# Side-chain edits to a nanobody against a DUF3240 protein

The target is a DUF3240 domain-containing protein from Sterolibacteriaceae.

Target sequence: MRPDSDACLKLILPRALEEQVVEFLLHRPQLAGAFVACAVDGHGSSRFMVSAGEEVRGRTERVKIEILTREDMARELVQELRALLPDTNVSYWITAVLAAGSFS

Starting nanobody, numbered sequentially rather than by an antibody scheme: DVQLVESGGGLVQPGGSLRLSCAASGDIRIIFEMGWYRQAPGKQRELVATIFPSGLTNYADSVKGRFTISRDNAKNTVYLQMNSLRPEDTAVYYCNAELLLRSGKYLDYWGQGTLVTVSS

All structures and effects on binding described here are estimates from structure prediction, not measurements.

## Design 1

The binder receives Phe32→Ile, Glu33→Asp and Leu56→Phe. In CDR1, Phe32 lies against target Phe24, Arg28 and Glu80, and Glu33 hydrogen-bonds to target Gln30; in CDR2, Leu56 rests on target Asp72. The variant is predicted to bind far worse and is dropped. No reliable complex emerges, so the responsible edit is unknown.

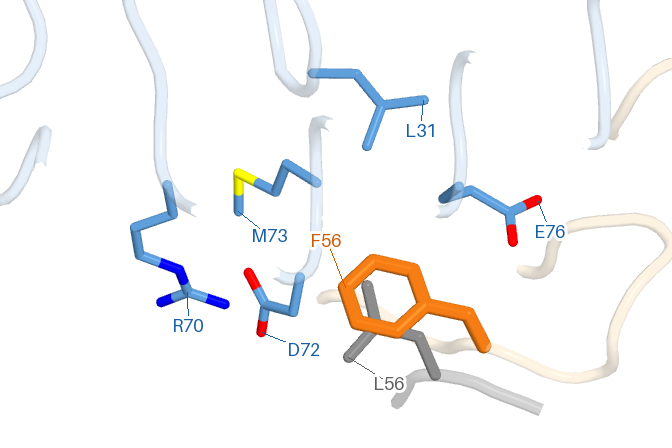
Leu56→Phe near target Asp72, Met73 and Glu76, with the old side chain gray, the new one orange and target residues blue. Throughout, dashed lines are the polar contacts of just the one model drawn; the description keeps to bonds found in a majority of the models.

## Design 2

Phe52→Tyr and Pro53→His alter CDR2, where Phe52 covers target Leu31 and Glu76 and Pro53 grazes target Glu76 and Glu80. The pair is predicted to be neutral for binding, and the starting nanobody remains the incumbent. Tyr52 keeps the same partners, the His53 backbone hydrogen-bonds to target Glu76, and binder Glu33 gains a salt bridge to target Arg28. These additions bring no evident benefit.

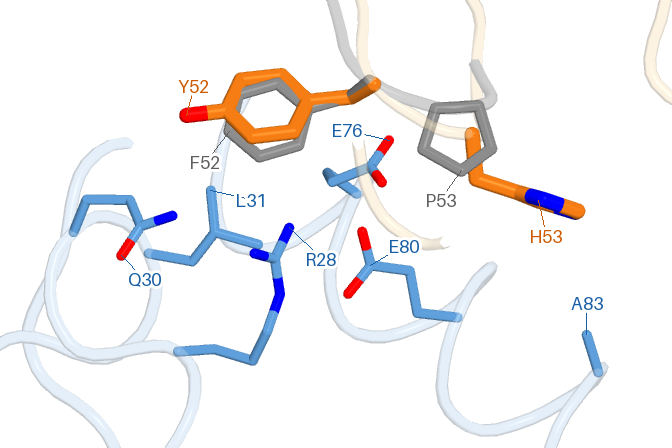
Phe52→Tyr and Pro53→His near target Leu31, Glu76 and Glu80.

## Design 3

Ser54→Thr accompanies Leu100→Trp. Binder Ser54 hydrogen-bonds to target Glu76 through both backbone and hydroxyl, while Leu100, in CDR3, only brushes target Leu84. With these edits, predicted affinity falls steeply, and neither is kept. The model cannot place the binder convincingly. Either the branched threonine or the bulky indole might crowd the interface.

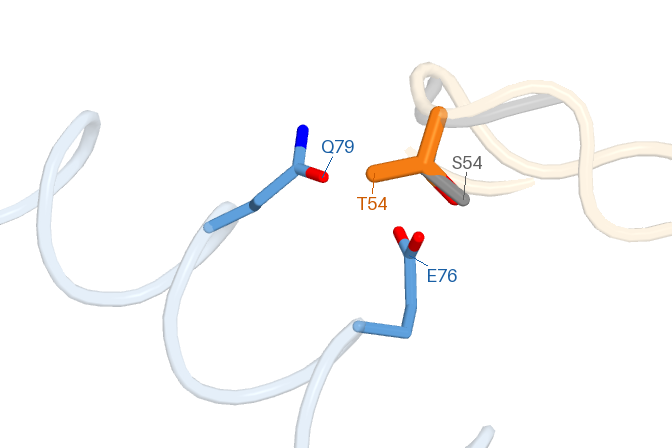
Ser54→Thr, overlaid on the earlier pose, near target Glu76 and Gln79.

## Design 4

Glu98→Asp shortens a CDR3 side chain that forms a salt bridge with target Arg28. With this edit, modelled binding improves, making the design the new incumbent. The bridge persists, so the contacts alone do not explain the gain. Aspartate, with one methylene fewer, may give up less freedom on pairing with the arginine.

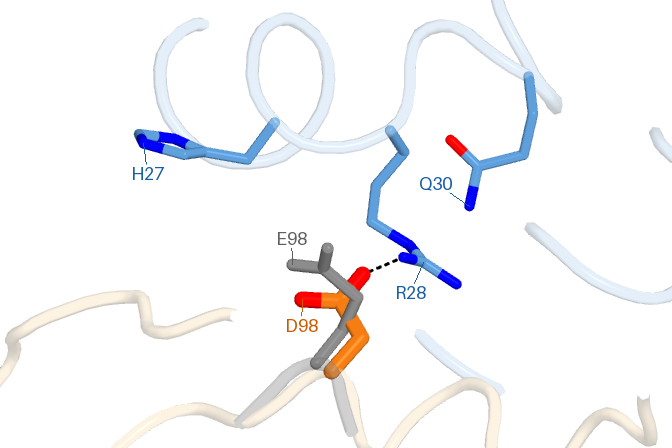
Glu98→Asp near target His27, Arg28 and Gln30.

## Design 5

Leu56→Met replaces the binder's contact with target Asp72. It yields a binder expected to grip about as firmly as the incumbent, which stays. The flexible methionine also reaches target Met73 and Glu76, but extra packing here appears to be worth little.

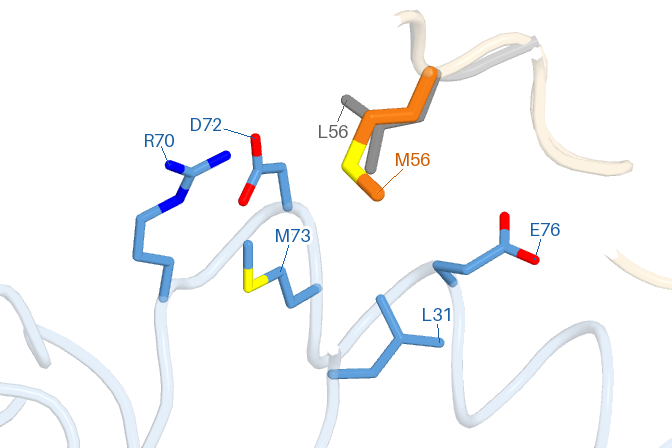
Leu56→Met near target Asp72, Met73 and Glu76.

## Design 6

Ser54→Arg and Asp98→Tyr replace the binder's hydroxyl partner for target Glu76 and its acidic partner for target Arg28. The modelling suggests that the pair loosens binding greatly, and it is discarded. No dependable pose is found. Tyrosine cannot form the salt bridge, a plausible cause, although the arginine may contribute.

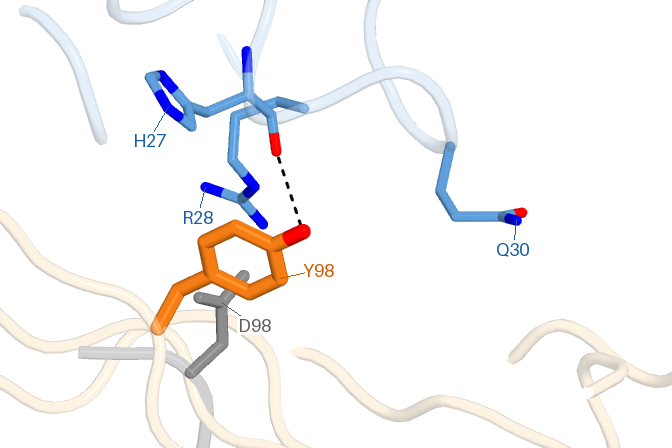
Asp98→Tyr near target His27, Arg28 and Gln30.

## Design 7

Phe52→Leu and Leu56→Tyr shift an aromatic ring along CDR2. In the incumbent, Phe52 contacts target Gln30, Leu31 and Glu76, and Leu56 contacts target Asp72. This variant is dropped, with far weaker predicted binding. Its placement is uncertain; binder position 52 may need its ring, or position 56 may not accommodate one.

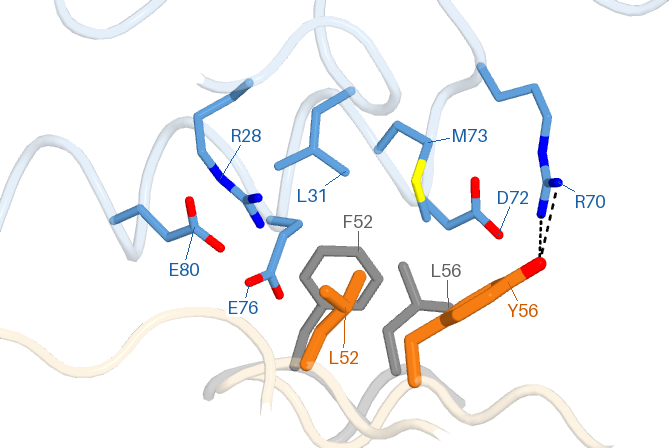
Phe52→Leu and Leu56→Tyr near target Leu31, Asp72 and Glu76.

## Design 8

Ser54→Tyr is combined with Leu107→Ala. Binder Ser54 hydrogen-bonds to target Glu76, whereas Leu107, in CDR3, has no lasting target contact. The combination is predicted to be favorable for binding and becomes the incumbent.

Tyr54 keeps the backbone hydrogen bond and trades the side-chain one for packing along target Glu76, Gln79 and Glu80. Binder Phe52, Pro53 and Leu56 also settle against target Arg28, Glu80 and Met73, respectively. Broader coverage of the helix may help, but Ala107, still without steady contact, could act through loop shape.

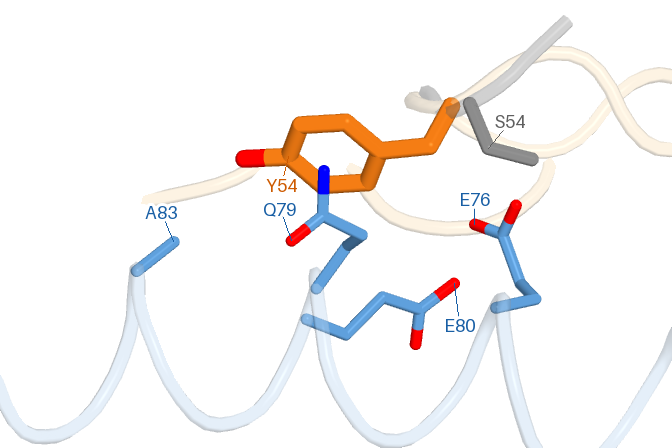
Ser54→Tyr near target Glu76, Gln79 and Glu80.

## Design 9

Leu100→Tyr enlarges the binder residue that skims target Leu84. With this edit, predicted affinity stays about where it was, and the incumbent stands. The ring now lies against that leucine, apparently a tolerated contact of little value by itself.

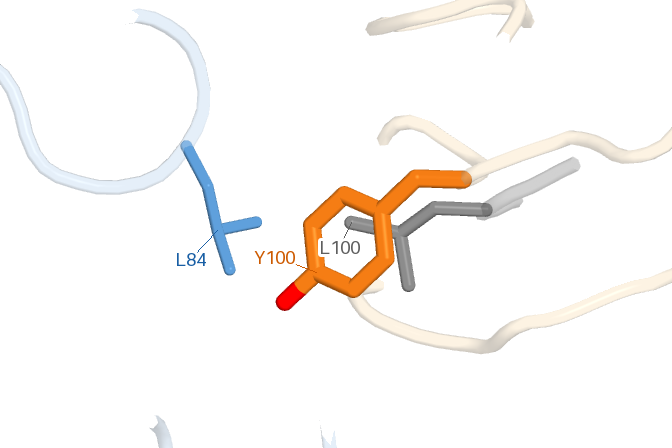
Leu100→Tyr near target Leu84.

## Design 10

The edits are Glu33→Asp, Tyr54→Arg and Tyr106→Leu. Binder Glu33 hydrogen-bonds to target Gln30, Tyr54 lies along target Glu76, Gln79 and Glu80, and Tyr106, in CDR3, covers target Glu23, Phe24 and His27. With these edits, modelled binding weakens, and none is retained.

Arg54 forms a salt bridge with target Glu76, and binder Thr50 and Asn58 hydrogen-bond to target Gln30. However, Asp33 sits near the like charge of target Glu80, Leu106 misses target His27, and binder Arg29 and Ile30 release target Leu84. Repulsion and lost contacts probably outweigh the gains.

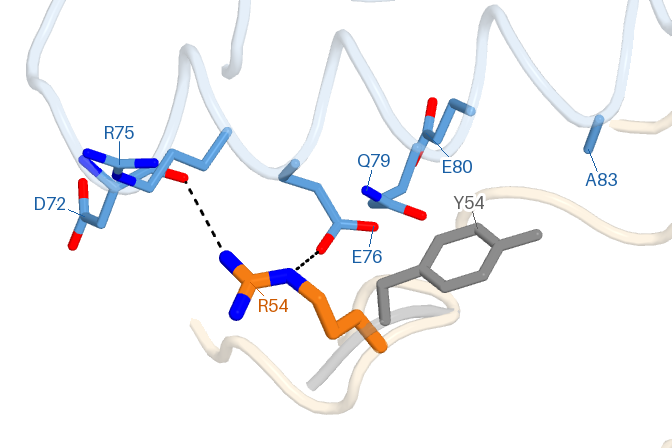
Tyr54→Arg near target Glu76, Gln79 and Glu80.

## Design 11

Glu33→His and Leu100→Val change the binder's hydrogen-bond partner for target Gln30 and its glancing contact with target Leu84. The resulting binder is expected to grip far less firmly than the incumbent and is set aside. His33 finds no stable partner, and Val100 remains marginal. Binder Phe32 replaces Ile30 on target Leu84, and Phe52 leaves target Arg28. Removing an acid near that arginine may be the larger cost, though it is not tested alone.

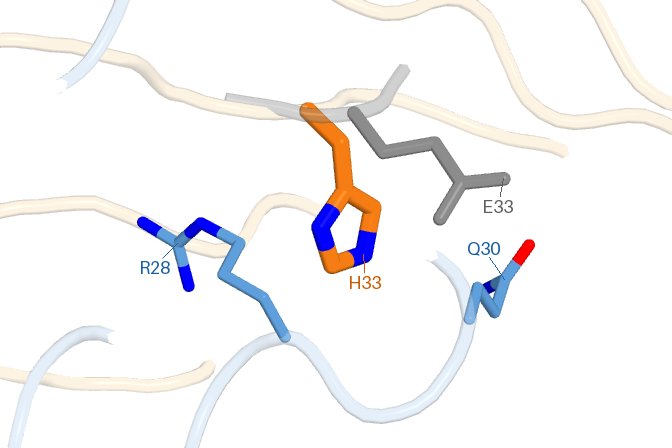
Glu33→His near target Arg28 and Gln30.

## Design 12

This design combines Pro53→Leu, Tyr54→Ser and Leu100→Tyr. Binder Pro53 rests on target Glu80, Tyr54 spans target Glu76, Gln79 and Glu80, and Leu100 grazes target Leu84. The modelled complex suggests that the edits tighten binding, and all three enter the incumbent.

Leu53 retains the contact with target Glu80 and adds a backbone hydrogen bond to target Glu76, which proline, lacking an amide hydrogen, cannot donate. Ser54 restores its hydroxyl bond to that glutamate, and Tyr100 covers target Leu84. Binder Glu33 now pairs with target Arg28 and Asp98 hydrogen-bonds to target His27, while Phe52 and Leu56 lose some packing. Since Leu100→Tyr was neutral alone, the CDR2 edits probably matter, perhaps in concert with it.

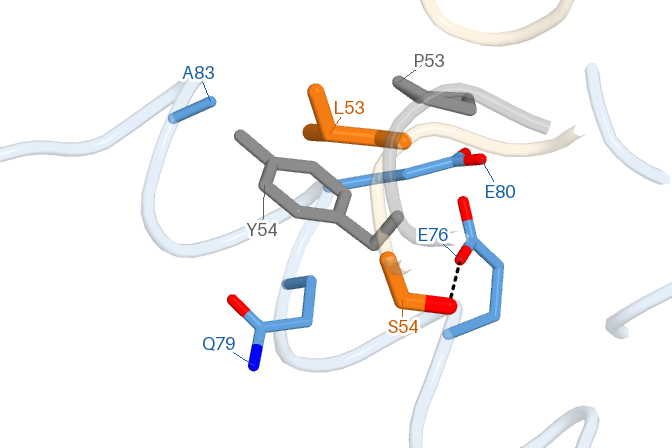
Tyr54→Ser and Pro53→Leu near target Glu76, Gln79 and Glu80.

## Design 13

The binder receives Phe32→Gly, Ser54→Lys and Leu56→Asn. Phe32 contacts target Phe24, Arg28 and Glu80, Ser54 engages target Glu76 and Gln79, and Leu56 meets target Asp72. The variant is predicted to bind far worse and is dropped. No credible pose results. Glycine presumably leaves a gap where the ring bridged separate target segments, but the other edits cannot be excluded.

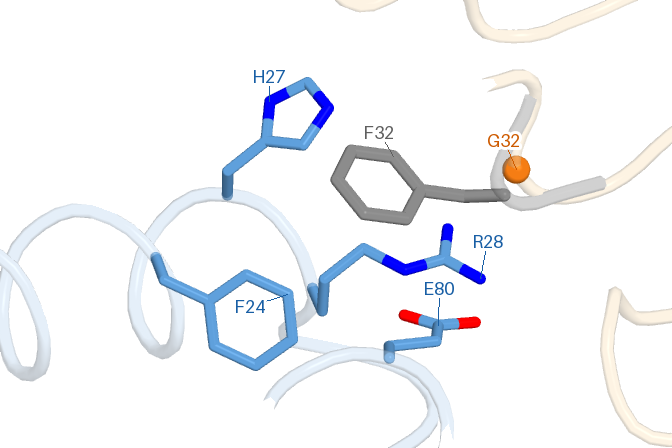
Phe32→Gly, overlaid on the earlier pose, near target Phe24, Arg28 and Glu80.

## Design 14

Asp98→Gln neutralizes the binder residue that forms a salt bridge with target Arg28 and both touches and hydrogen-bonds to target His27. The edit is predicted to be unfavorable for binding and is not kept. Gln98 offers only a hydrogen bond to the arginine, and binder Ile30, Ser54 and Tyr106 lose packing. Together with design 4, this suggests that both charge and short reach matter.

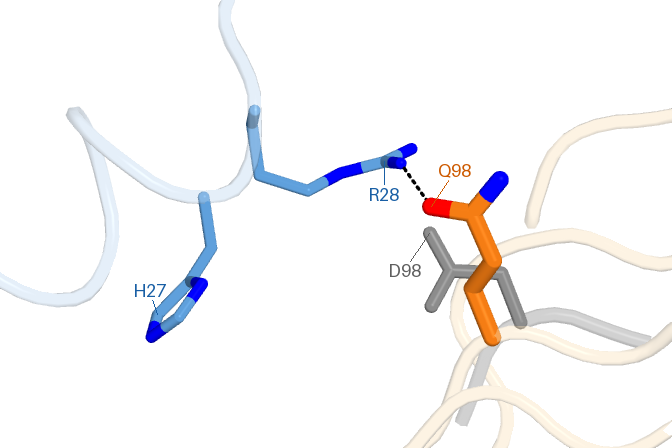
Asp98→Gln near target His27 and Arg28.

## Design 15

Leu56→Ile moves the branch point of the binder side chain resting on target Asp72. With this edit, computed affinity is essentially unchanged, as is the incumbent. Ile56 keeps the contact, and binder Phe52 reaches target Met73. As with methionine, the position seems indifferent among similarly sized nonpolar residues.

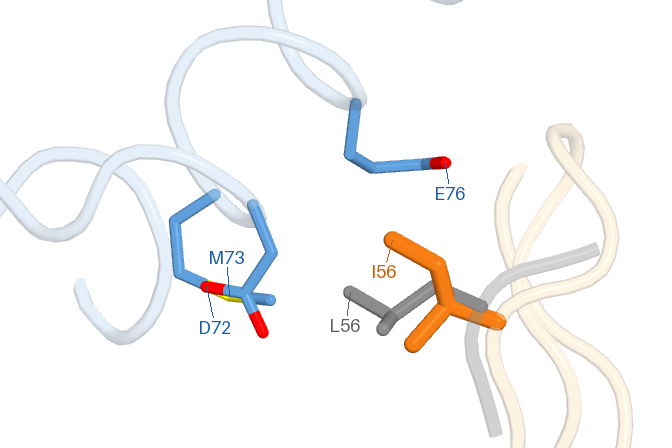
Leu56→Ile near target Asp72, Met73 and Glu76.

## Design 16

Ser54→Tyr is paired with Asp98→Gln. Binder Ser54 engages target Glu76 and Gln79, and Asp98 holds target His27 and Arg28. With both edits, predicted binding weakens sharply, and the incumbent remains. Tyr54 packs as in design 8, but Gln98 scarcely reaches either partner, and binder Tyr106 leaves target Glu23 and Phe24. The loss exceeds that of Asp98→Gln alone, suggesting that the value of Tyr54 depends on the surrounding residues.

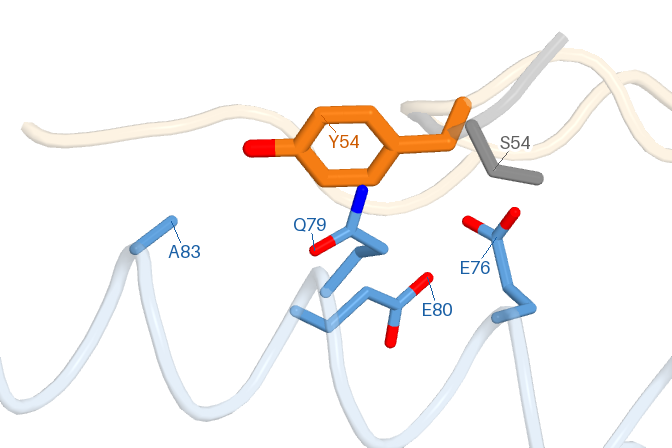
Ser54→Tyr near target Glu76, Gln79 and Glu80.

## Design 17

The edits are Ile30→Lys, Phe32→Gly and Asp98→Glu. Binder Ile30 lies on target Ala83 and Leu84, Phe32 on target Phe24, Arg28 and Glu80, and Asp98 engages target His27 and Arg28. They yield a binder expected to grip far less firmly than the incumbent, and are discarded. The pose is unresolved. Because the starting nanobody docks with Glu98, the loss of nonpolar CDR1 surface is the likelier cause.

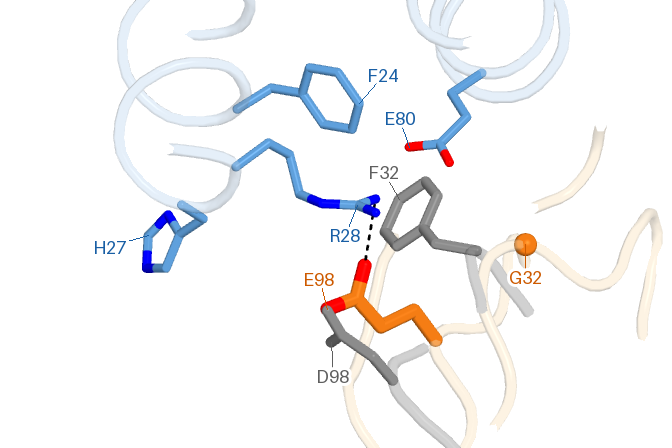
Asp98→Glu and Phe32→Gly near target Phe24, His27, Arg28 and Glu80.

## Design 18

Leu53→His replaces a binder residue that rests on target Glu80 and hydrogen-bonds through its backbone to target Glu76. The modelled complex suggests that this loosens binding, so Leu53 stays. His53 preserves the backbone bond but not the packing; binder Ile30 also leaves target Leu84, while Phe32 gains target His27. The backbone bond alone therefore seems insufficient, consistent with the lack of gain in design 2.

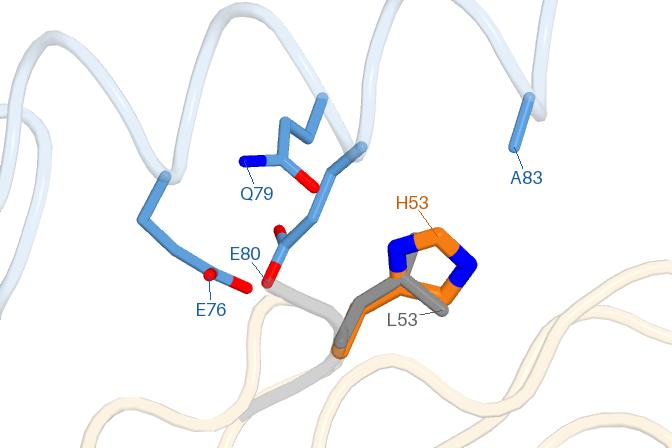
Leu53→His near target Glu76 and Glu80.

## The best design and what the target favors

Design 12 is the best overall, carrying Pro53→Leu, Glu98→Asp, Leu100→Tyr and Leu107→Ala. Its interface is modelled with confidence, and it is predicted to bind far better than the starting nanobody.

Final sequence: DVQLVESGGGLVQPGGSLRLSCAASGDIRIIFEMGWYRQAPGKQRELVATIFLSGLTNYADSVKGRFTISRDNAKNTVYLQMNSLRPEDTAVYYCNADLYLRSGKYADYWGQGTLVTVSS

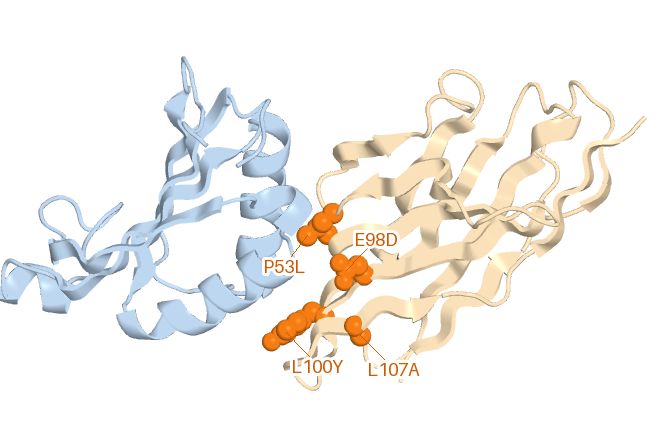
The final complex, with the target pale blue, the binder pale orange and side chains that differ from the start as orange spheres.

The predictions favor acidic binder residues around target Arg28: Asp98, which also engages target His27, and Glu33. Against target Glu76 and Glu80, they favor Leu53 and Ser54, which combine backbone hydrogen bonds with packing and a small hydroxyl; Tyr54 suits only some backgrounds.

The better models also retain aromatic binder residues at 32, 52 and 106, covering target Phe24, Arg28, Leu31 and His27, with binder Ile30 on target Ala83 and Leu84 and binder Arg29 bonded to that leucine's backbone. Support for these is less direct, since none is edited alone. Binder position 56 accepts leucine, isoleucine or methionine, and position 100 leucine or tyrosine.

The clearest edits to avoid are neutralizing Asp98 and replacing Leu53 with histidine. Removing the ring at 32 or 52, replacing Glu33, or placing a basic residue at 54 or an aromatic one at 56 also accompanies weaker predicted binding, though only ever alongside other edits.